Editing a minibinder against a helix-turn-helix DNA binding domain protein

The binder covers a surface of helices and loops, formed by the middle of the target chain and its C-terminal stretch, where hydrophobic side chains lie among polar ones.

Target sequence: MTTESTGGLRALIMNTRGERNNAELSRDCGGIPTQSRLQQMATKPIQLFPDPATIKGLARGLNVNVSEVIAACAKDLGLNMGGPDESALQLAGARDLPESSQRVLISMSRELQNLAEQAKSSH

Starting binder: SSDLDNMTIKELTDKLLEAIAKGSSAEKIIRVADKLMEKGQKQGMQRLVFVVYKYIFIYFNIN

Modelled complex:
Amino acid sequence: MTTESTGGLRALIMNTRGERNNAELSRDCGGIPTQSRLQQMATKPIQLFPDPATIKGLARGLNVNVSEVIAACAKDLGLNMGGPDESALQLAGARDLPESSQRVLISMSRELQNLAEQAKSSH
Amino acid sequence: SSDLDNMTIKELTDKLLEAIAKGSSAEKIIRVADKLMEKGQKQGMQRLVFVVYKYIFIYFNIN
């Protein structure tokens, strides 16, 4: 099995940061992610989805949509965006494709329930 | 919220989908989703976390 580093989040950061250093970028993100965390993200693919605060901070500081940050994180983790309907919704926005949005939500509900059944019972 | 803290991933999933079906407030839906993702992260369930993020994003963009 071969695992390749794609640098999806690294690429997003580098393509949108401009001339800012990590301290300046972290400040623009509202302090989360930290300067050290930004360096880690630029060095190697993440191994876990960041917390919502980190995703929101990146979207703010890089001036990109939250969906773009989520997609970049998923790329680092080797996760696919899904079928054509999901890809089209990401490009067009959910409001532009209401019938496709309903199909995607139904499919995701089923997928989420199946994944939840695989979880260890933990309280 | 202590009720959410005591729920399993399966229970939180059911609660999330129920809250959406009832048309619960965005605040309640996000609170349940955040707890579900937190527990999924603790078990290393990155695809589950990803599906929750996508679901919330699409749901709130159509509303």

Every structure here is modelled, and every verdict on binding is a prediction from that model, not a measurement. Each mutant is built on and compared with the reference, the best design so far. Edited residues belong to the binder, and the partners they touch belong to the target.

1. Is I62F, at a loop position with no stable target contact, predicted to be good or bad for binding? Good, and this mutant becomes the reference. F62 finds no steady partner either, and binder V52 loses target L112, so the contacts leave the gain unexplained.

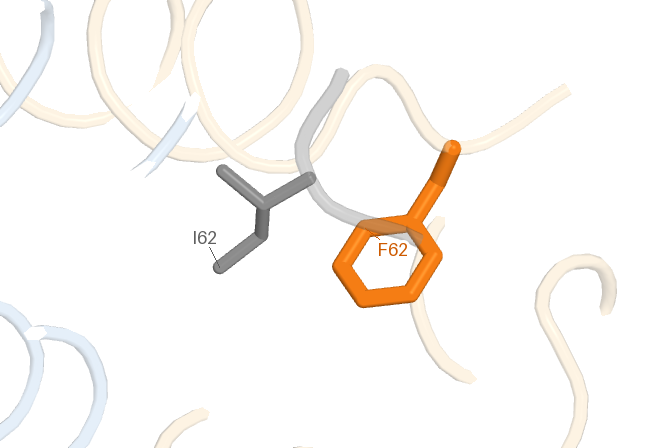
I62F, with no target residue near enough to draw; close-ups show old side chains in gray, new ones in orange and target residues in blue. Throughout, dashed lines are the polar contacts of just the one model drawn; a bond that most other predictions lack is treated as absent in the text.

2. K54 in helix 4 rests against target L89, so does K54L lower predicted binding? Yes, it drops sharply, and no reliable pose emerges. Leucine might seem a natural partner for L89, but the site may need lysine's charge or flexible reach.

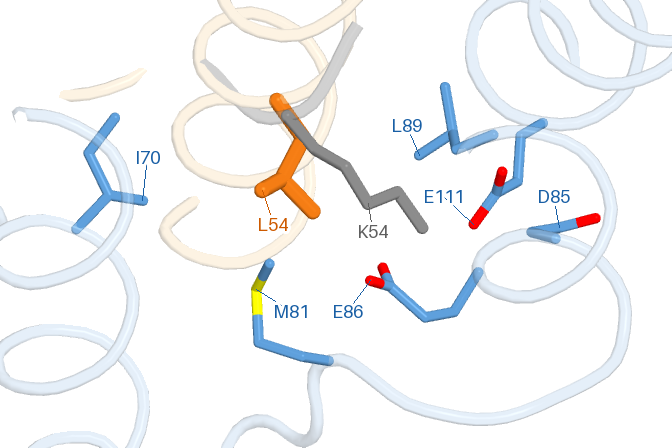
K54L laid onto the reference pose, near target E86, L89 and E111.

3. Is K54M, replacing the same lysine beside L89, expected to increase affinity? No, a large decrease is expected, again without a dependable pose. Methionine is long and flexible but neutral, which suggests that the positive charge matters near the target's acidic residues.

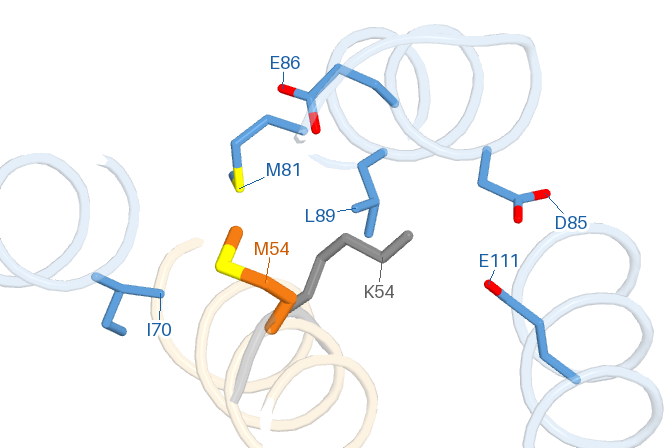
K54M laid onto the reference pose, near target D85, E86 and E111.

4. V51 touches target E111, L112 and L115, and K54 touches L89. Is V51L with K54L good or bad for modelled binding? Very bad, and the binder cannot be placed with confidence. K54L does this alone, so the pair says little about V51L.

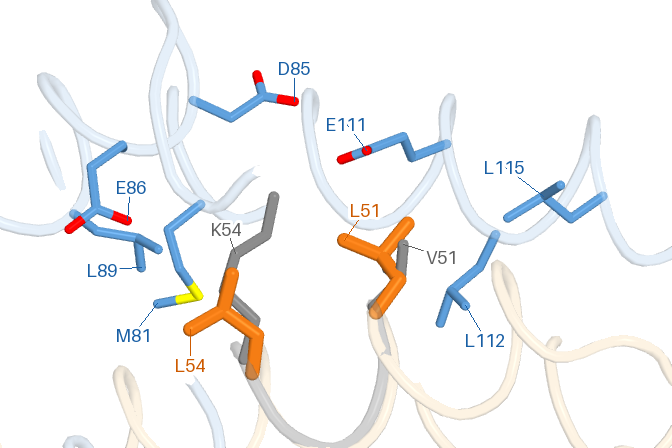
V51L and K54L laid onto the reference pose, near target L89, E111, L112 and L115.

5. If R47K, at an arginine lying against target L79 and L115, accompanies V51L beside E111, L112 and L115, does predicted binding go down? Yes, steeply, with no trustworthy pose. Both edits are chemically mild, and this mutant alone cannot separate their effects.

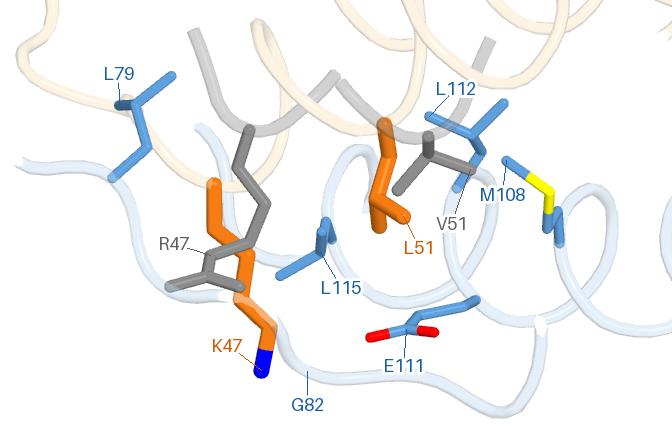
V51L and R47K, with target L79, E111, L112 and L115.

6. Is L48Y, where the leucine touches target L115, expected to raise affinity? No, a decrease is expected. Y48 meets L112 instead. Binder Y55 gains a hydrogen bond to target S107, but binder I9 leaves A116 and A119, and binder K10 loses its salt bridge to E117. The bulky ring may push helix 2 away.

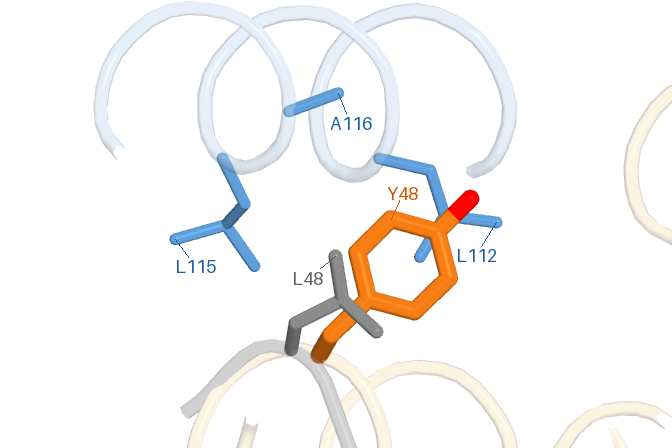
L48Y, with target L112, L115 and A116.

7. Is V51L alone, at the valine nestled against target E111, L112 and L115, good or bad for predicted binding? Very bad, leaving no credible pose. Valine probably fits too snugly to allow a longer side chain, and this edit is enough to account for mutant 5.

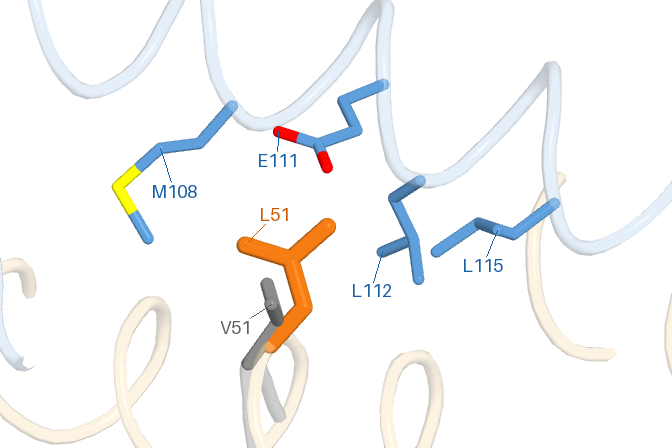
V51L, with target M108, E111, L112 and L115.

8. F57 lies against target K56, so does F57E reduce modelled binding? Yes, severely, and the pose becomes uncertain. Glutamate could in principle pair with lysine, but the ring's packing, against the target or within the binder, seems to matter more.

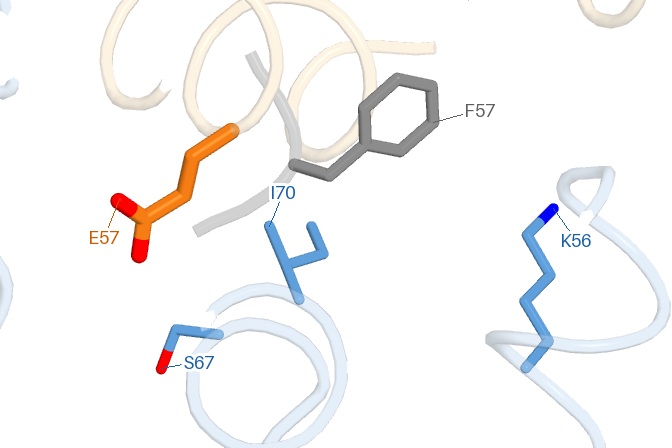
F57E, with target K56, S67 and I70.

9. Is M45Q, at a loop methionine touching target A119, expected to increase affinity? No, a decrease is expected. Q45 still touches A119, and binder V52 and Y55 even add contacts. A polar amide may simply suit alanine's methyl group less well.

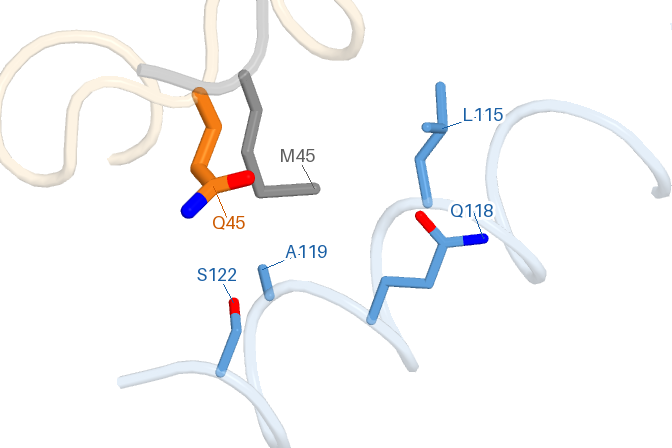
M45Q, with target L115, Q118 and A119.

10. Y59 touches target L89, A92 and V104 and hydrogen-bonds to S101. Is Y59F good or bad for predicted binding? Probably bad. F59 retains only V104, and binder F50 loses target N80. The hydroxyl may help hold the ring in place.

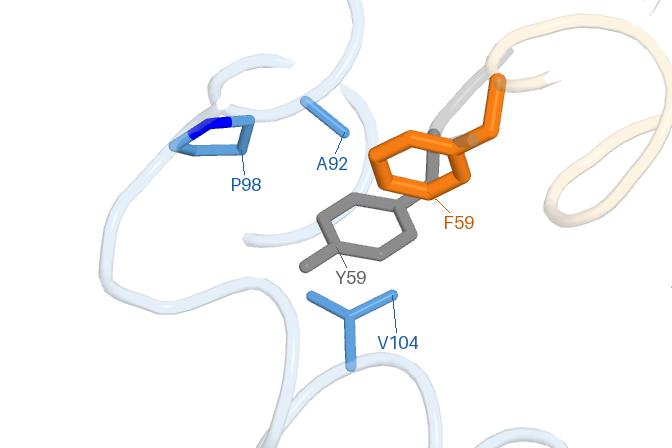
Y59F, with target A92, P98 and V104.

11. With R47K alone, at the arginine against target L79 and L115, does predicted binding fall? No, it holds about steady, and the reference stays. K47 keeps both partners, probably because lysine offers a similar long hydrocarbon stem and charged tip.

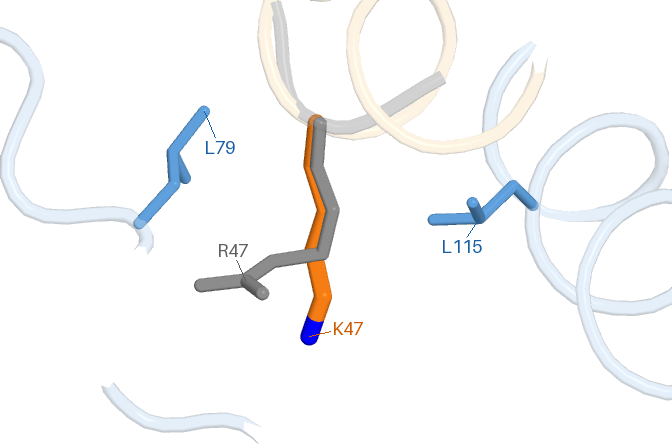
R47K, with target L79 and L115.

12. Q41 and Q46 hydrogen-bond to the backbone of target F49, and Q46 also touches L48. Is Q41R with Q46N expected to increase affinity? Yes, an increase is expected, and both edits enter the reference. R41 lies against target D51, while N46 bonds to the backbone of Q47 and F49 and touches L48 and L77. Arginine may suit the acidic neighbor and the shorter amide may fit the loop, but neither edit is tested alone.

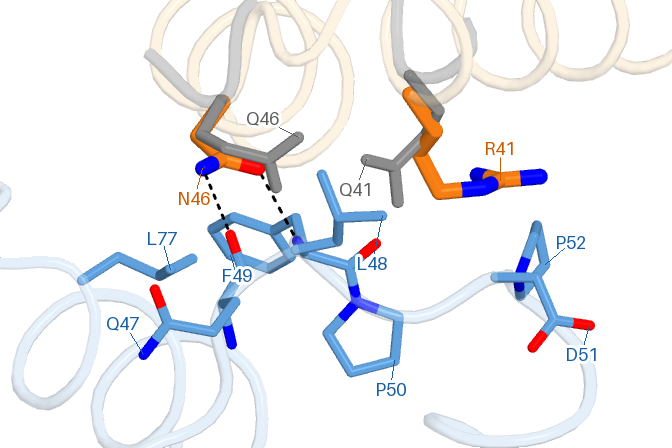
Q41R and Q46N, with target Q47, F49, D51 and L77.

13. M37 only grazes target P52, while binder L48 sits against L112 and L115. Is M37I with L48R good or bad for modelled binding? Very bad, with no reliable pose. A charge among leucines is a plausible cause, though the pair cannot establish that.

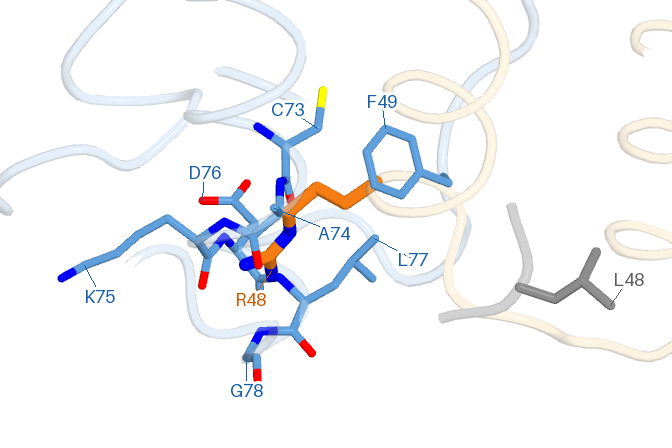
L48R laid onto the reference pose, near target F49, A74 and L77.

14. R47 now forms a salt bridge with target E111 besides touching L79 and L115, and K54 pairs with E86 and touches M108. Does R47S with K54F weaken predicted binding? Yes, greatly, and no convincing pose remains. Both positive charges vanish, and the earlier K54 mutants suggest that losing the lysine could suffice.

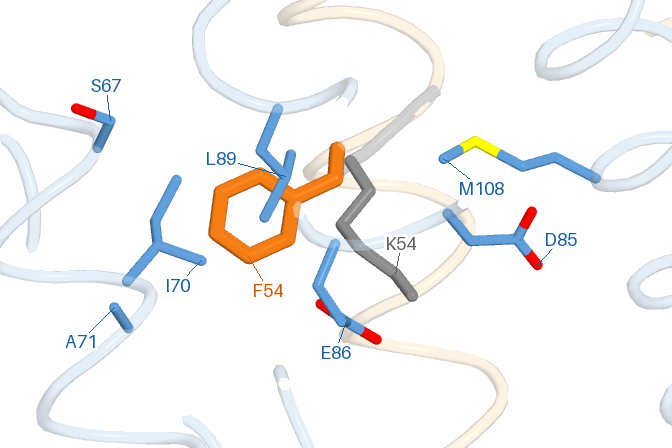
K54F laid onto the reference pose, near target E86, L89 and M108.

15. Q43 hydrogen-bonds to the backbone of target K120, and R47 meets L79, L115 and E111. Is Q43M with R47I expected to raise affinity? No, a large decrease is expected. M43 has no stable partner, I47 touches L79 and Q90, and the binder shifts, losing its hold on target A116, A119 and H123. Either lost polar anchor could be responsible.

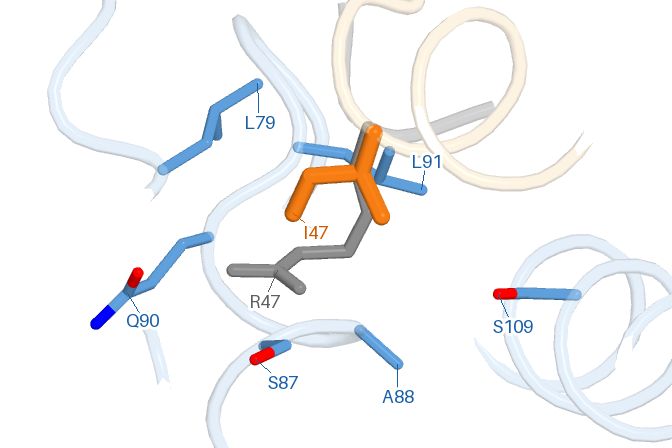
R47I, with target L79, Q90 and L91.

16. R41 touches target D51, and Y53 lies against F49, P52 and I70 while bonding to the P50 backbone. Is R41W with Y53N good or bad for predicted binding? Very bad, and the binder finds no dependable placement. Asparagine probably cannot fill the ring's space, although tryptophan may contribute too.

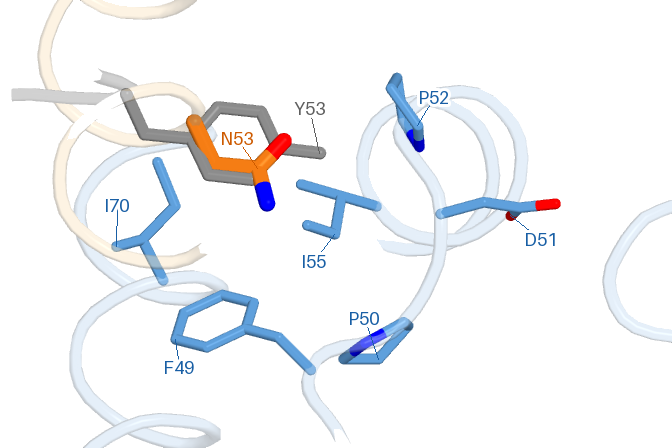
Y53N, with target F49, P50, P52 and I70.

17. If M37I comes alone, at the helix 3 methionine that just brushes target P52, does predicted binding go down? No, it goes up, making this the reference. I37 settles against P52 and the pose shifts: binder L16 and L17 reach target M108 and binder I20 reaches L105, though K54 loses E86 and M108. The branched side chain may fit proline better, and L48R now looks the likelier cause of mutant 13's decline.

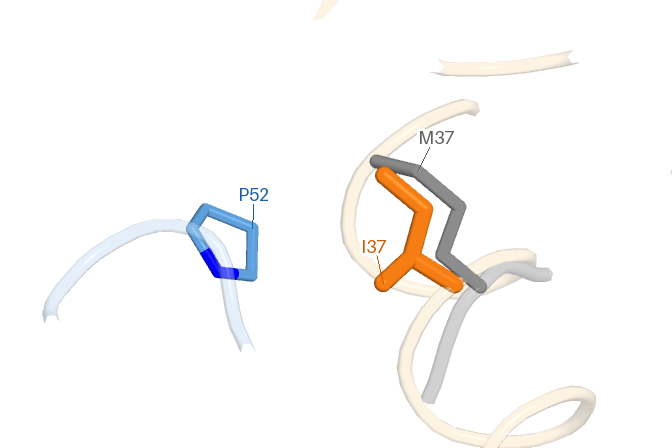
M37I, with target P52.

18. Is I20A, trimming a helix 2 side chain that touches target L105 and M108, expected to increase affinity? No, little change is expected, and the reference stays. A20 has no steady partner, but the binder shifts and K54 regains E86 and M108, perhaps offsetting the loss.

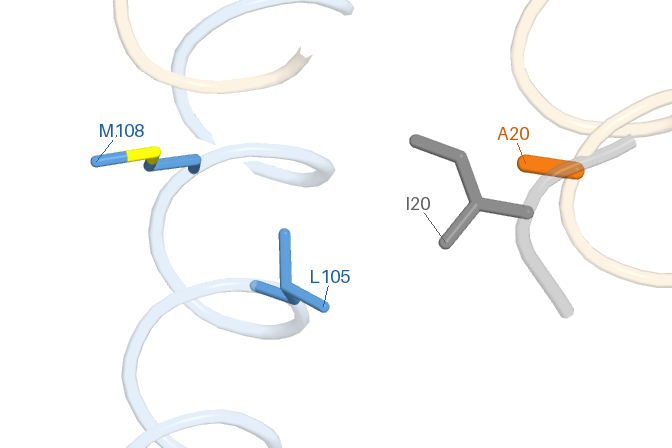
I20A, with target L105 and M108.

The best design is mutant 17, which carries I62F, Q41R, Q46N and M37I. It has a confidently modelled interface and is predicted to bind far better than the start.

Final binder: SSDLDNMTIKELTDKLLEAIAKGSSAEKIIRVADKLIEKGRKQGMNRLVFVVYKYIFIYFNFN

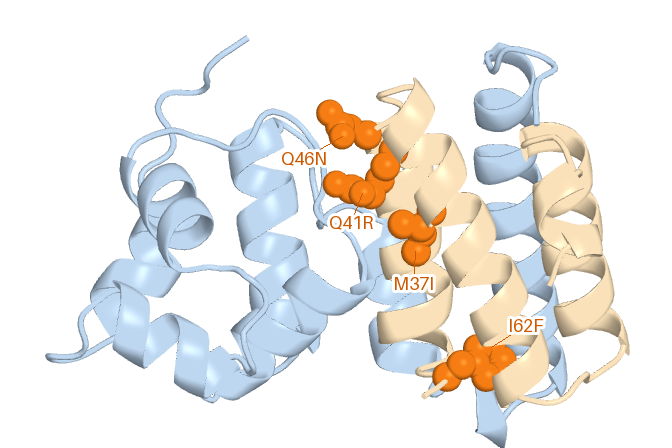
The final complex, with the target pale blue, the binder pale orange and side chains that differ from the start as orange spheres.

What does this target want from a binder? The predictions favor a closely fitted helix 4. Binder F50, never edited, and Y53 set aromatic rings against target F49 and I70, while binder L48 and V51 supply modest aliphatic side chains along the target helix bearing L112 and L115. The models also prefer lysine at binder position 54 near the target's glutamates, arginine or lysine at 47, phenylalanine at 57 and probably tyrosine at 59.

Around the target stretch from Q47 to P52, they favor binder I37 and the pairing of R41 with N46. Binder M45 suits target A119, and F62 helps for unclear reasons. Helix 2 adds packing, though its I20 appears dispensable. The predictions argue against enlarging binder positions 48 or 51, neutralizing 54, or putting polar side chains in place of M45 or F57.